# Binding the WYL domain-containing protein of Microscilla marina with an antibody Fv

The site on this target, a WYL domain-containing protein from Microscilla marina, posed a problem of mixed chemistry. Acidic and amide side chains sat beside leucine, isoleucine and valine across a short helix and neighbouring strands. A binder had to cover the nonpolar surface while compensating the polar groups for the water it displaced.

Target sequence: MKHSFGLYISETPPETVVLSMNHARAQYFKAQPLFDYDEQHVLIDNEQEFRLQKKLIINYELMMELAKLGASVKVLAPKSLQTQLKQYLAAAMSQYP

Starting Fv: VH: EVQLVESGGGLVQPGGSLRLSCAASEFTISDYYMSWVRQAPGKGLEWVSVIWRRGSTSYADSVKGRFTISRDSSKNTLYLQMNSLRAEDTAVYYCARIDYNNYMDYWGQGTLVTVSS VL: DIQMTQPPSPLFASVGDRVTITCRASQSVYGVMAWYQQKPGKAPKLLIYKTDSLESGVPSRFSGSGSETEFTLTISSLQPDDFATYYCQQYYNGKWTFGQGTKVEIK

Backbone model:
Amino acid sequence: MKHSFGLYISETPPETVVLSMNHARAQYFKAQPLFDYDEQHVLIDNEQEFRLQKKLIINYELMMELAKLGASVKVLAPKSLQTQLKQYLAAAMSQYP
Amino acid sequence: EVQLVESGGGLVQPGGSLRLSCAASEFTISDYYMSWVRQAPGKGLEWVSVIWRRGSTSYADSVKGRFTISRDSSKNTLYLQMNSLRAEDTAVYYCARIDYNNYMDYWGQGTLVTVSS
Amino acid sequence: DIQMTQPPSPLFASVGDRVTITCRASQSVYGVMAWYQQKPGKAPKLLIYKTDSLESGVPSRFSGSGSETEFTLTISSLQPDDFATYYCQQYYNGKWTFGQGTKVEIK
Repeated sequence: MKHSFGLYISETPPETVVLSMNHARAQYFKAQPLFDYDEQHVLIDNEQEFRLQKKLIINYELMMELAKLGASVKVLAPKSLQTQLKQYLAAAMSQYP
Repeated sequence: EVQLVESGGGLVQPGGSLRLSCAASEFTISDYYMSWVRQAPGKGLEWVSVIWRRGSTSYADSVKGRFTISRDSSKNTLYLQMNSLRAEDTAVYYCARIDYNNYMDYWGQGTLVTVSS
Repeated sequence: DIQMTQPPSPLFASVGDRVTITCRASQSVYGVMAWYQQKPGKAPKLLIYKTDSLESGVPSRFSGSGSETEFTLTISSLQPDDFATYYCQQYYNGKWTFGQGTKVEIK
């Protein structure tokens, strides 16, 4: 399942997912990556930013893992994943006055 | 200051082979991604191949299976082994350094490969 | 694969003109767009990386902009040294792709 995250198999084709994080957070991500990646998937890696691009099947498990990272990682693409993540985090935030 | 010097180009018949070399100075090639880019006479730039820092490689579809990129860290030299050459492989071949942001920040001056009967 | 399209060459201009060269990607490009200058008989030279960042030593009259599928290289006031061919380049999933080039020639 080279495009699948976790145990789920999606009905949708893989989409290009683009993640961005600052240099400090990148060190933690590199030590325990959310998914397998190699050098071809790295778009930017400098003292300011680590940016990663990989075709992944977007499912609930992937969205949940990204939500766990909170502000540590920004989703730059696709827009559908940004929307799902934003809606999830907004619903969570709405539980607190 | 950073320099890349290509060599090994020349005239070769279709089906022949050549090995290009690119000697690097003022940096260690194994610390960067290294690539070959070619330009046919009067035409644009075409990426040919890359070797990433950890040693994996990728090739343009037009050369896959015929060309092999490699490096020798002890000589600080990049290579392109070109087999089964075709007329459409005629080009100036540039060695280029790729940084971790995937841009070609330094280029050699190129070596001409002519594939002609 | 992502295809890069540049306007037909040549682009005719005079010294002092504001010159804009476009590059259109067949799919969205997220942060790996570069521009190169090439003069006859010379190797290409990196001008712009990461869409809008100037490479060291590149004159400030050069600028880049754009996002997703539409990118531009702008020369705010064309100088004699700027007559050259300009290539855009993107990176996607293990492959580098150049536009076909836009040659800027004297009007």

Nothing was measured in a lab: every structure was predicted, and every effect was called from the modelled interface. Binder residues carry HC (heavy chain) or LC (light chain), and unprefixed residues belong to the target. Numbering is sequential along each chain and follows no antibody scheme. Each variant was built on the reference, the best design up to that point, and its swaps were carried forward only if it became the new reference.

## CDR-H2 and the CDR-L1 patch

HC W52F + HC R54S changed a tryptophan lying against target E39 and Q40, and an arginine that touched E39 and hydrogen-bonded to it through its own backbone. After these swaps, the binder showed rough parity in predicted affinity with the reference. Phenylalanine covered the same residues, while serine kept the backbone bond and added a side-chain bond to E39, which probably explained the tolerance. HC N101 lost its bond to the D45 backbone at no evident cost.

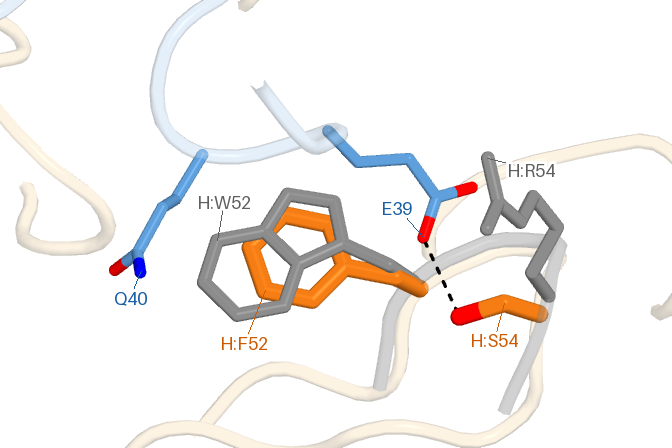
HC W52F + HC R54S beside E39 and Q40, with old side chains in gray, new ones in orange and target residues in blue. Throughout, dashed lines are the polar contacts of just the one model drawn; the text goes by what most predictions agree on, which may be fewer bonds.

HC N102I + LC Y30H replaced an asparagine bonded to the backbone of V42 and L43, and a tyrosine that covered V18 and A77 while its backbone bonded to R51. Compared with the reference, the variant's predicted binding was judged worse. Isoleucine, with no polar side-chain group, only grazed V42 and L43. Histidine kept the nonpolar contacts but lost the R51 bond. Either loss of hydrogen bonding could have been responsible.

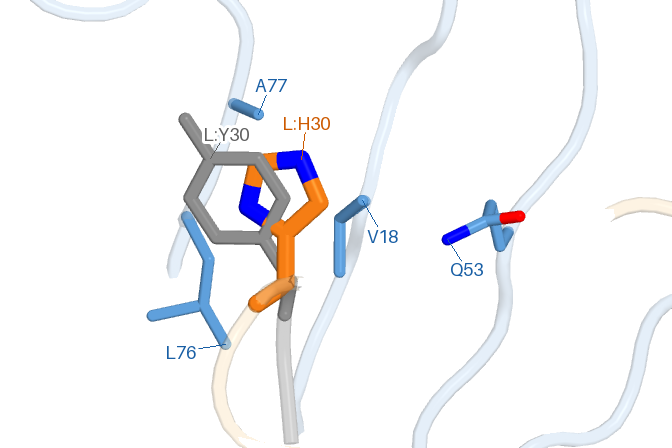
LC Y30H with target V18, Q53, L76 and A77.

HC R54L + LC Y30D altered the arginine beside E39 and the tyrosine over V18 and A77. With these swaps, binding was expected to be poorer. Leucine preserved the arginine's contacts, whereas aspartate hardly reached the patch and lost the R51 bond. A short, charged side chain facing nonpolar surface seemed the likelier cause.

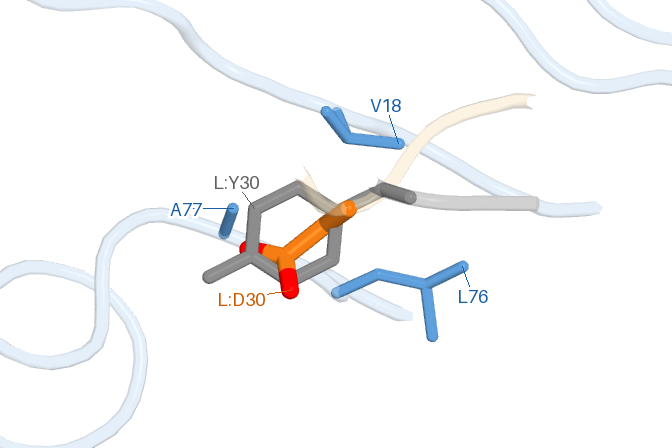
LC Y30D with target V18, L76 and A77.

## The centre of the site, around target Q40 and L43

HC S56A + LC Y91R changed a serine at the fringe of E39 and a CDR-L3 tyrosine that rested against Q40 and L43 and bonded to the Q40 backbone. The binder showed a large loss in predicted affinity relative to the reference. Alanine made no lasting contact, while arginine still touched Q40 and L43 and bonded to the backbone of E39, Q40 and V42. The added bonds did not explain the result; burying a charge beside L43 may have cost more than they returned.

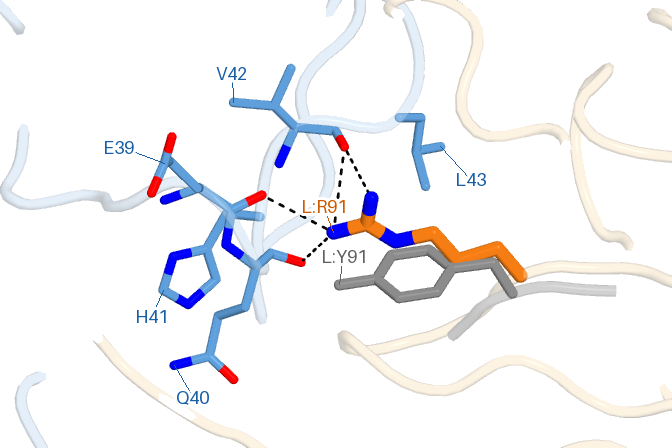
LC Y91R with the target stretch from E39 to L43.

HC R53A + LC Y91N replaced an arginine that only brushed E39, along with the same central tyrosine. This variant's modelled binding was judged worse than the reference's. Alanine stayed just as marginal, but asparagine gave up the Q40 backbone bond and the close fit against Q40 and L43. It was probably too short to span the gap the ring had filled.

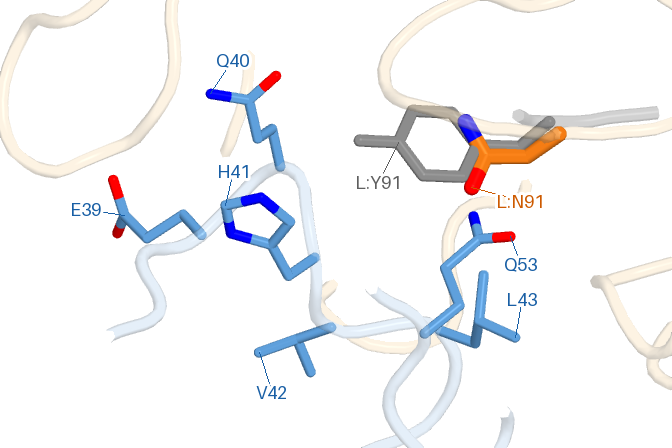
LC Y91N with target E39 through L43 and Q53.

HC N101Y + LC G31W enlarged a CDR-H3 asparagine bonded to N46 and the D45 backbone, and a glycine lightly touching I44 and R51. With both in place, binding was predicted to be far poorer. Tyrosine kept the N46 bond and met I44 but lost the D45 bond. Tryptophan found little contact, and neighbouring LC Y30 came off V18, suggesting that the added bulk disturbed CDR-L1.

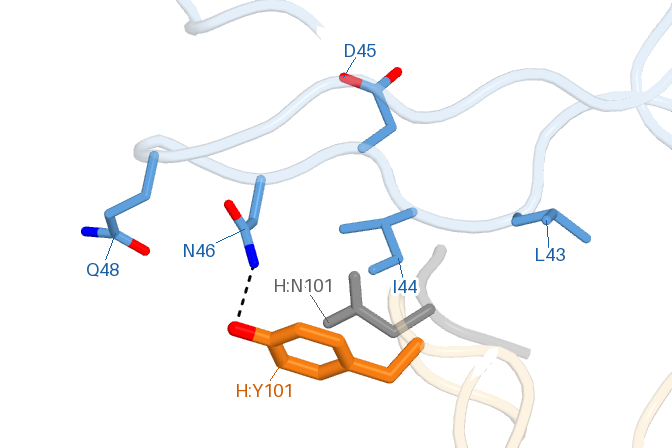
HC N101Y with target L43, I44, D45, N46 and Q48.

HC N102T + LC Y91F changed the asparagine bonded to the V42 and L43 backbone and the tyrosine bonded to the Q40 backbone. Afterwards, predicted affinity fell far below that of the reference. Threonine lay against L43 and phenylalanine against Q40 and L43, but neither bonded to the main chain. Covering polar backbone groups without pairing them was the likely penalty, though each swap's share was unresolved.

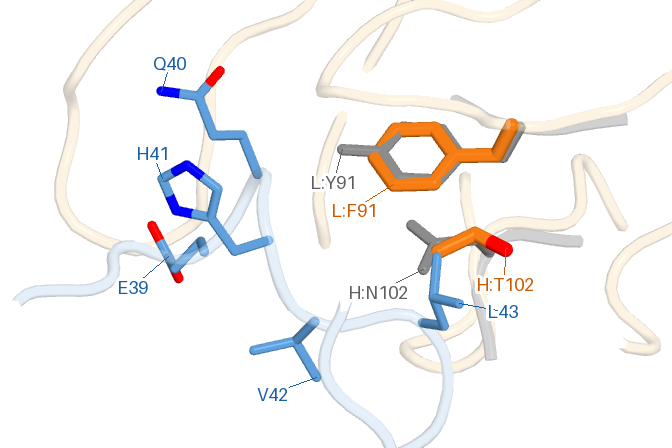
LC Y91F + HC N102T with target E39 through L43.

## The flanks of the site

HC W52N + LC K50N removed the ring over E39 and Q40 and a CDR-L2 lysine that touched I44 and formed a salt bridge with E49. Against the reference, computed binding was judged far worse. The binder could not be placed reliably, so no new contacts could be read. Shortening side chains on both flanks may have left too little support.

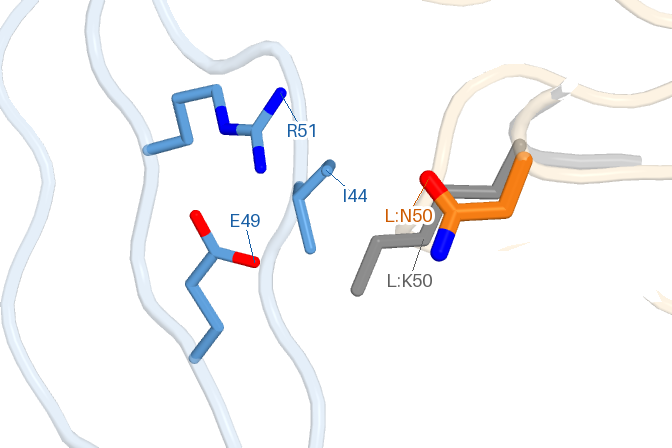
LC K50N, overlaid on the reference pose, with target I44, E49 and R51.

HC Y100G + LC K95R changed a CDR-H3 tyrosine leaning on D45 and a CDR-L3 lysine with no persistent target contact. With this pair, binding was expected to be better, and the variant became the reference. Glycine formed a backbone-to-backbone hydrogen bond with D45 as HC N101 lost its own bond there, and LC Y92 gained a bond to Q53. The arginine stayed off the target. A more flexible loop may have settled better against the strand, but neither swap was tested alone.

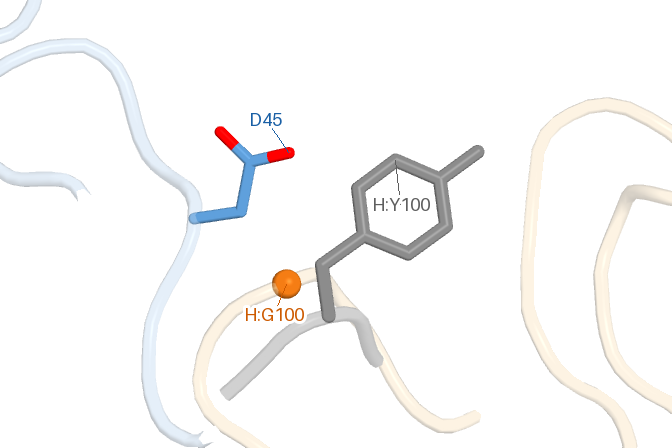
HC Y100G with target D45.

HC R54I + LC V32Y replaced the arginine at E39 and a CDR-L1 valine touching L43. After these swaps, modelled affinity was about level with the reference. Isoleucine kept the E39 contacts, as suited a bond made through the backbone. Tyrosine met I44, while LC K50 left I44, E49 and the like charge of nearby R51. Gains and losses may have cancelled.

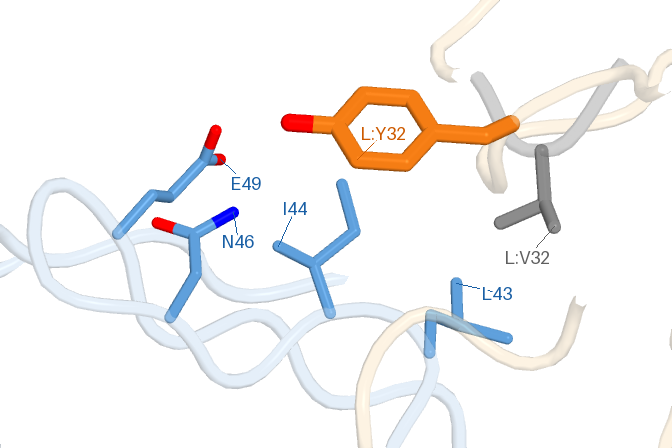
LC V32Y with target L43, I44, N46 and E49.

LC Y30R + LC G94V changed the tyrosine now covering T16, V18 and A77, and a CDR-L3 glycine at the edge of Q40. The variant's predicted binding was judged far worse than the reference's. No dependable arrangement of the complex emerged. A charge on the nonpolar patch was a plausible cause, as was strain from a branched residue replacing a loop glycine.

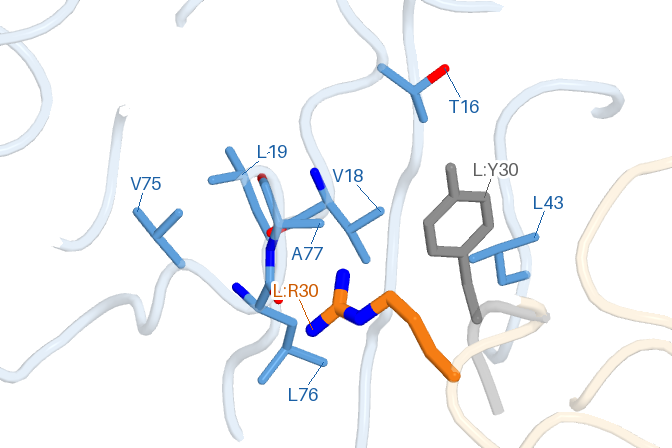
LC Y30R, overlaid on the reference pose, with target residues including T16, V18, L76 and A77.

## CDR-H3 and CDR-L3 along the strands

HC Y103E + LC Y92S replaced a heavy-chain tyrosine with no stable target contact and a light-chain tyrosine that lay against T16 and Q53 and bonded to both. With these swaps, binding was predicted to be better, and this variant became the reference. Serine kept only the Q53 bond, and glutamate remained off the target. HC Y33 gained contact with E39 and LC Y91 with Q40, LC V32 shifted from L43 to I44, and LC K50 left I44 and E49. Removing bulk from either loop may have let the Fv reseat.

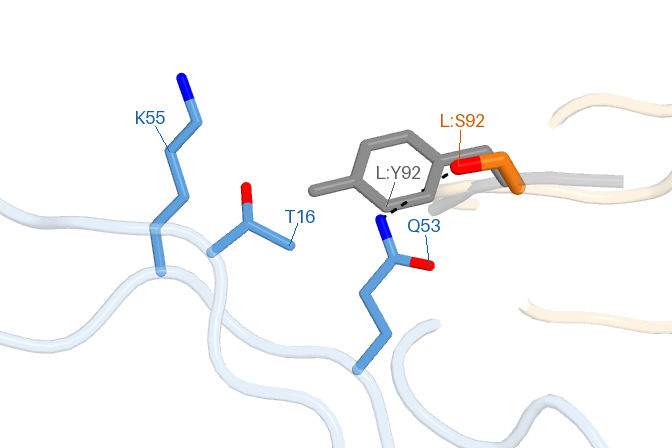
LC Y92S with target T16, Q53 and K55.

HC G100Y + LC S92Y restored the starting tyrosines in place of the glycine bonded to D45 and the serine bonded to Q53. The binder showed a loss in computed affinity relative to the reference. HC Y100 kept the D45 backbone bond and touched N46, while LC Y92 regained its T16 and Q53 contacts and LC Y30 lost T16. The D45 bond therefore did not require glycine, and one or both rings may have hindered the overall fit.

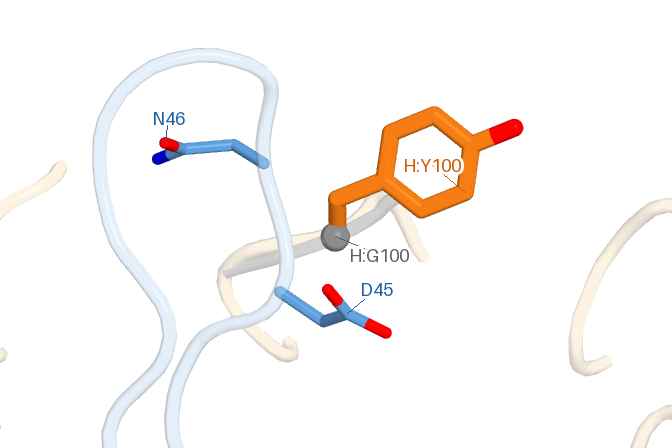
HC G100Y with target D45 and N46.

HC N102T + LC S92Y changed the asparagine holding the V42 and L43 backbone, together with the serine at Q53. Set against the reference, its predicted binding was judged far worse. Tyrosine again reached T16, and threonine again touched L43 without bonding to the backbone. The bonds from HC G100 to D45 and HC N101 to N46 also disappeared. Both variants containing HC N102T had dropped steeply, which pointed to that asparagine as an anchor without isolating it.

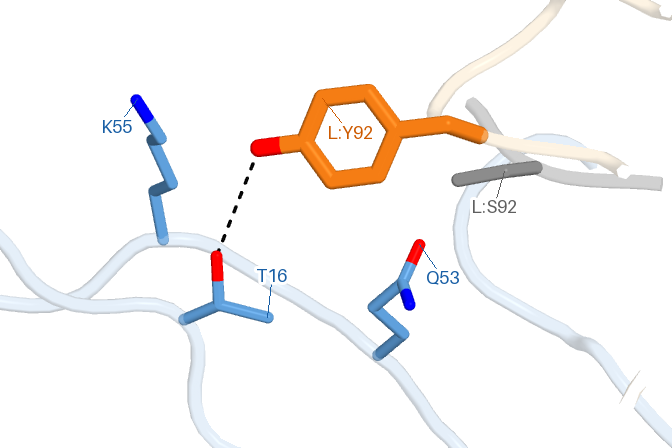
LC S92Y with target T16, Q53 and K55.

## The acidic edges at target E39 and D45

HC R54S + LC D52T replaced the arginine at E39 and a CDR-L2 aspartate that made no regular target contact. With these swaps, binding was expected to be comparable to the reference. Serine again bonded to E39 through both backbone and side chain, and threonine stayed clear of the target. A positive charge at HC position 54 appeared dispensable despite the nearby acid.

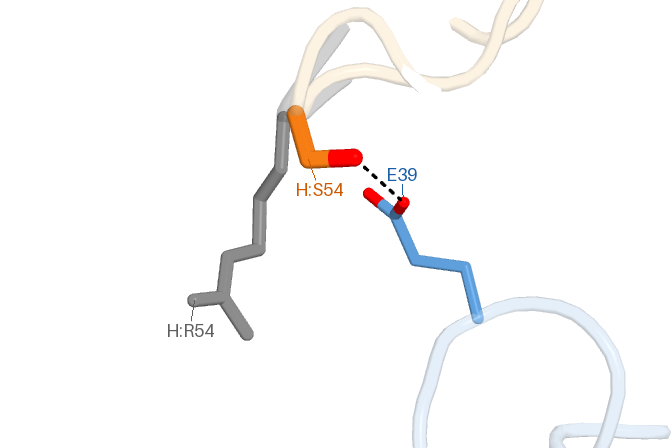
HC R54S with target E39.

HC G100S + LC G31Q added side chains to the glycine bonded to D45 and the glycine skimming L43 and R51. Afterwards, the binder showed lower predicted affinity than the reference. Serine kept the backbone bond and added contact with D45, glutamine found no steady partner, and salt bridges formed from HC R53 to E39 and LC K50 to E49. These contacts did not account for the loss; either glycine may have allowed a favourable loop shape.

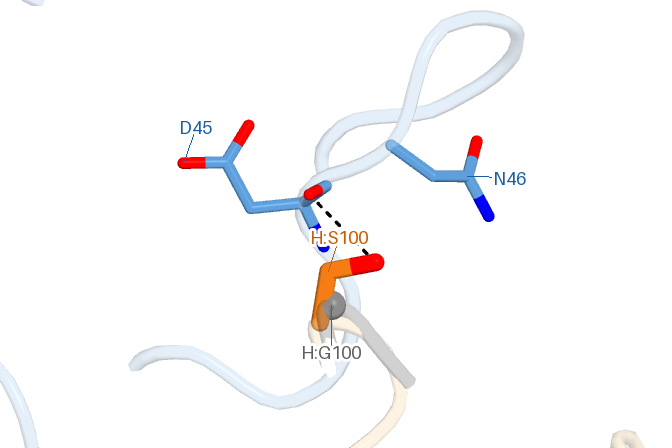
HC G100S with target D45 and N46.

HC W52F + LC N93D changed the tryptophan over E39 and Q40 and an asparagine in glancing contact with Q40 and Q53. The variant's modelled binding was judged roughly equivalent to the reference's. Phenylalanine again covered the same residues, suggesting that a smaller ring sufficed. Aspartate gained a hydrogen bond to Q40 without evident benefit.

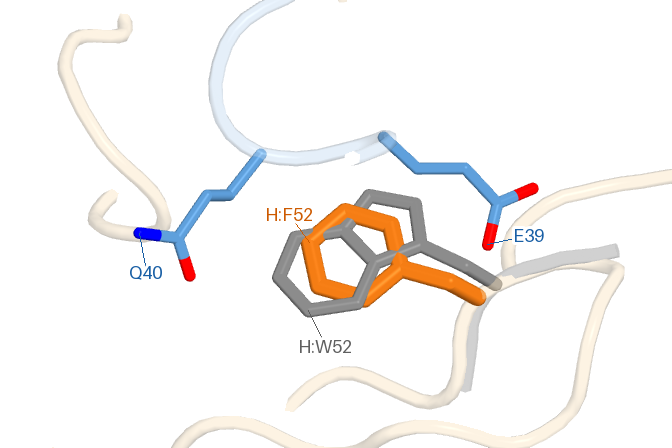
HC W52F with target E39 and Q40.

## The whole interface

The best design carried HC Y100G + HC Y103E + LC Y92S + LC K95R. It was predicted to bind far better than the start, with a confidently modelled interface.

Final Fv: VH: EVQLVESGGGLVQPGGSLRLSCAASEFTISDYYMSWVRQAPGKGLEWVSVIWRRGSTSYADSVKGRFTISRDSSKNTLYLQMNSLRAEDTAVYYCARIDGNNEMDYWGQGTLVTVSS VL: DIQMTQPPSPLFASVGDRVTITCRASQSVYGVMAWYQQKPGKAPKLLIYKTDSLESGVPSRFSGSGSETEFTLTISSLQPDDFATYYCQQYSNGRWTFGQGTKVEIK

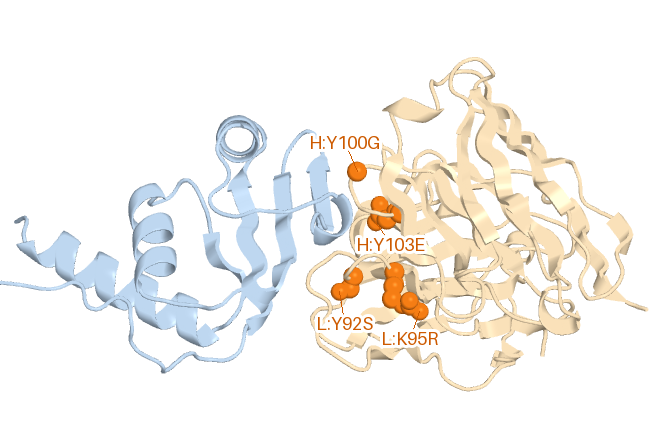
The final complex, with the target in pale blue, the binder in pale orange and side chains that differ from the start as orange spheres.

The predictions favoured a binder that paired with the target's exposed backbone and covered the nonpolar surface beside it, although paired swaps left each position's role an inference. At the centre, this meant an amide at HC N102 for the V42 and L43 backbone, and a tyrosine at LC Y91 to cover L43 and bond to the Q40 backbone. Around them, LC Y30 supplied a large, neutral ring for V18 and A77, HC N101 bonded to N46, and either tryptophan or phenylalanine served at HC position 52 over E39 and Q40.

Small residues were favoured nearby: glycine at HC position 100, serine at LC position 92, and the original LC G31 and LC G94. HC position 54 accepted serine or isoleucine, and the salt bridge to E49 was not required. The predictions argued against placing charge at LC positions 30 or 91, removing the central side-chain bonds to the target backbone, and adding bulk at the small positions, even where it created more contacts.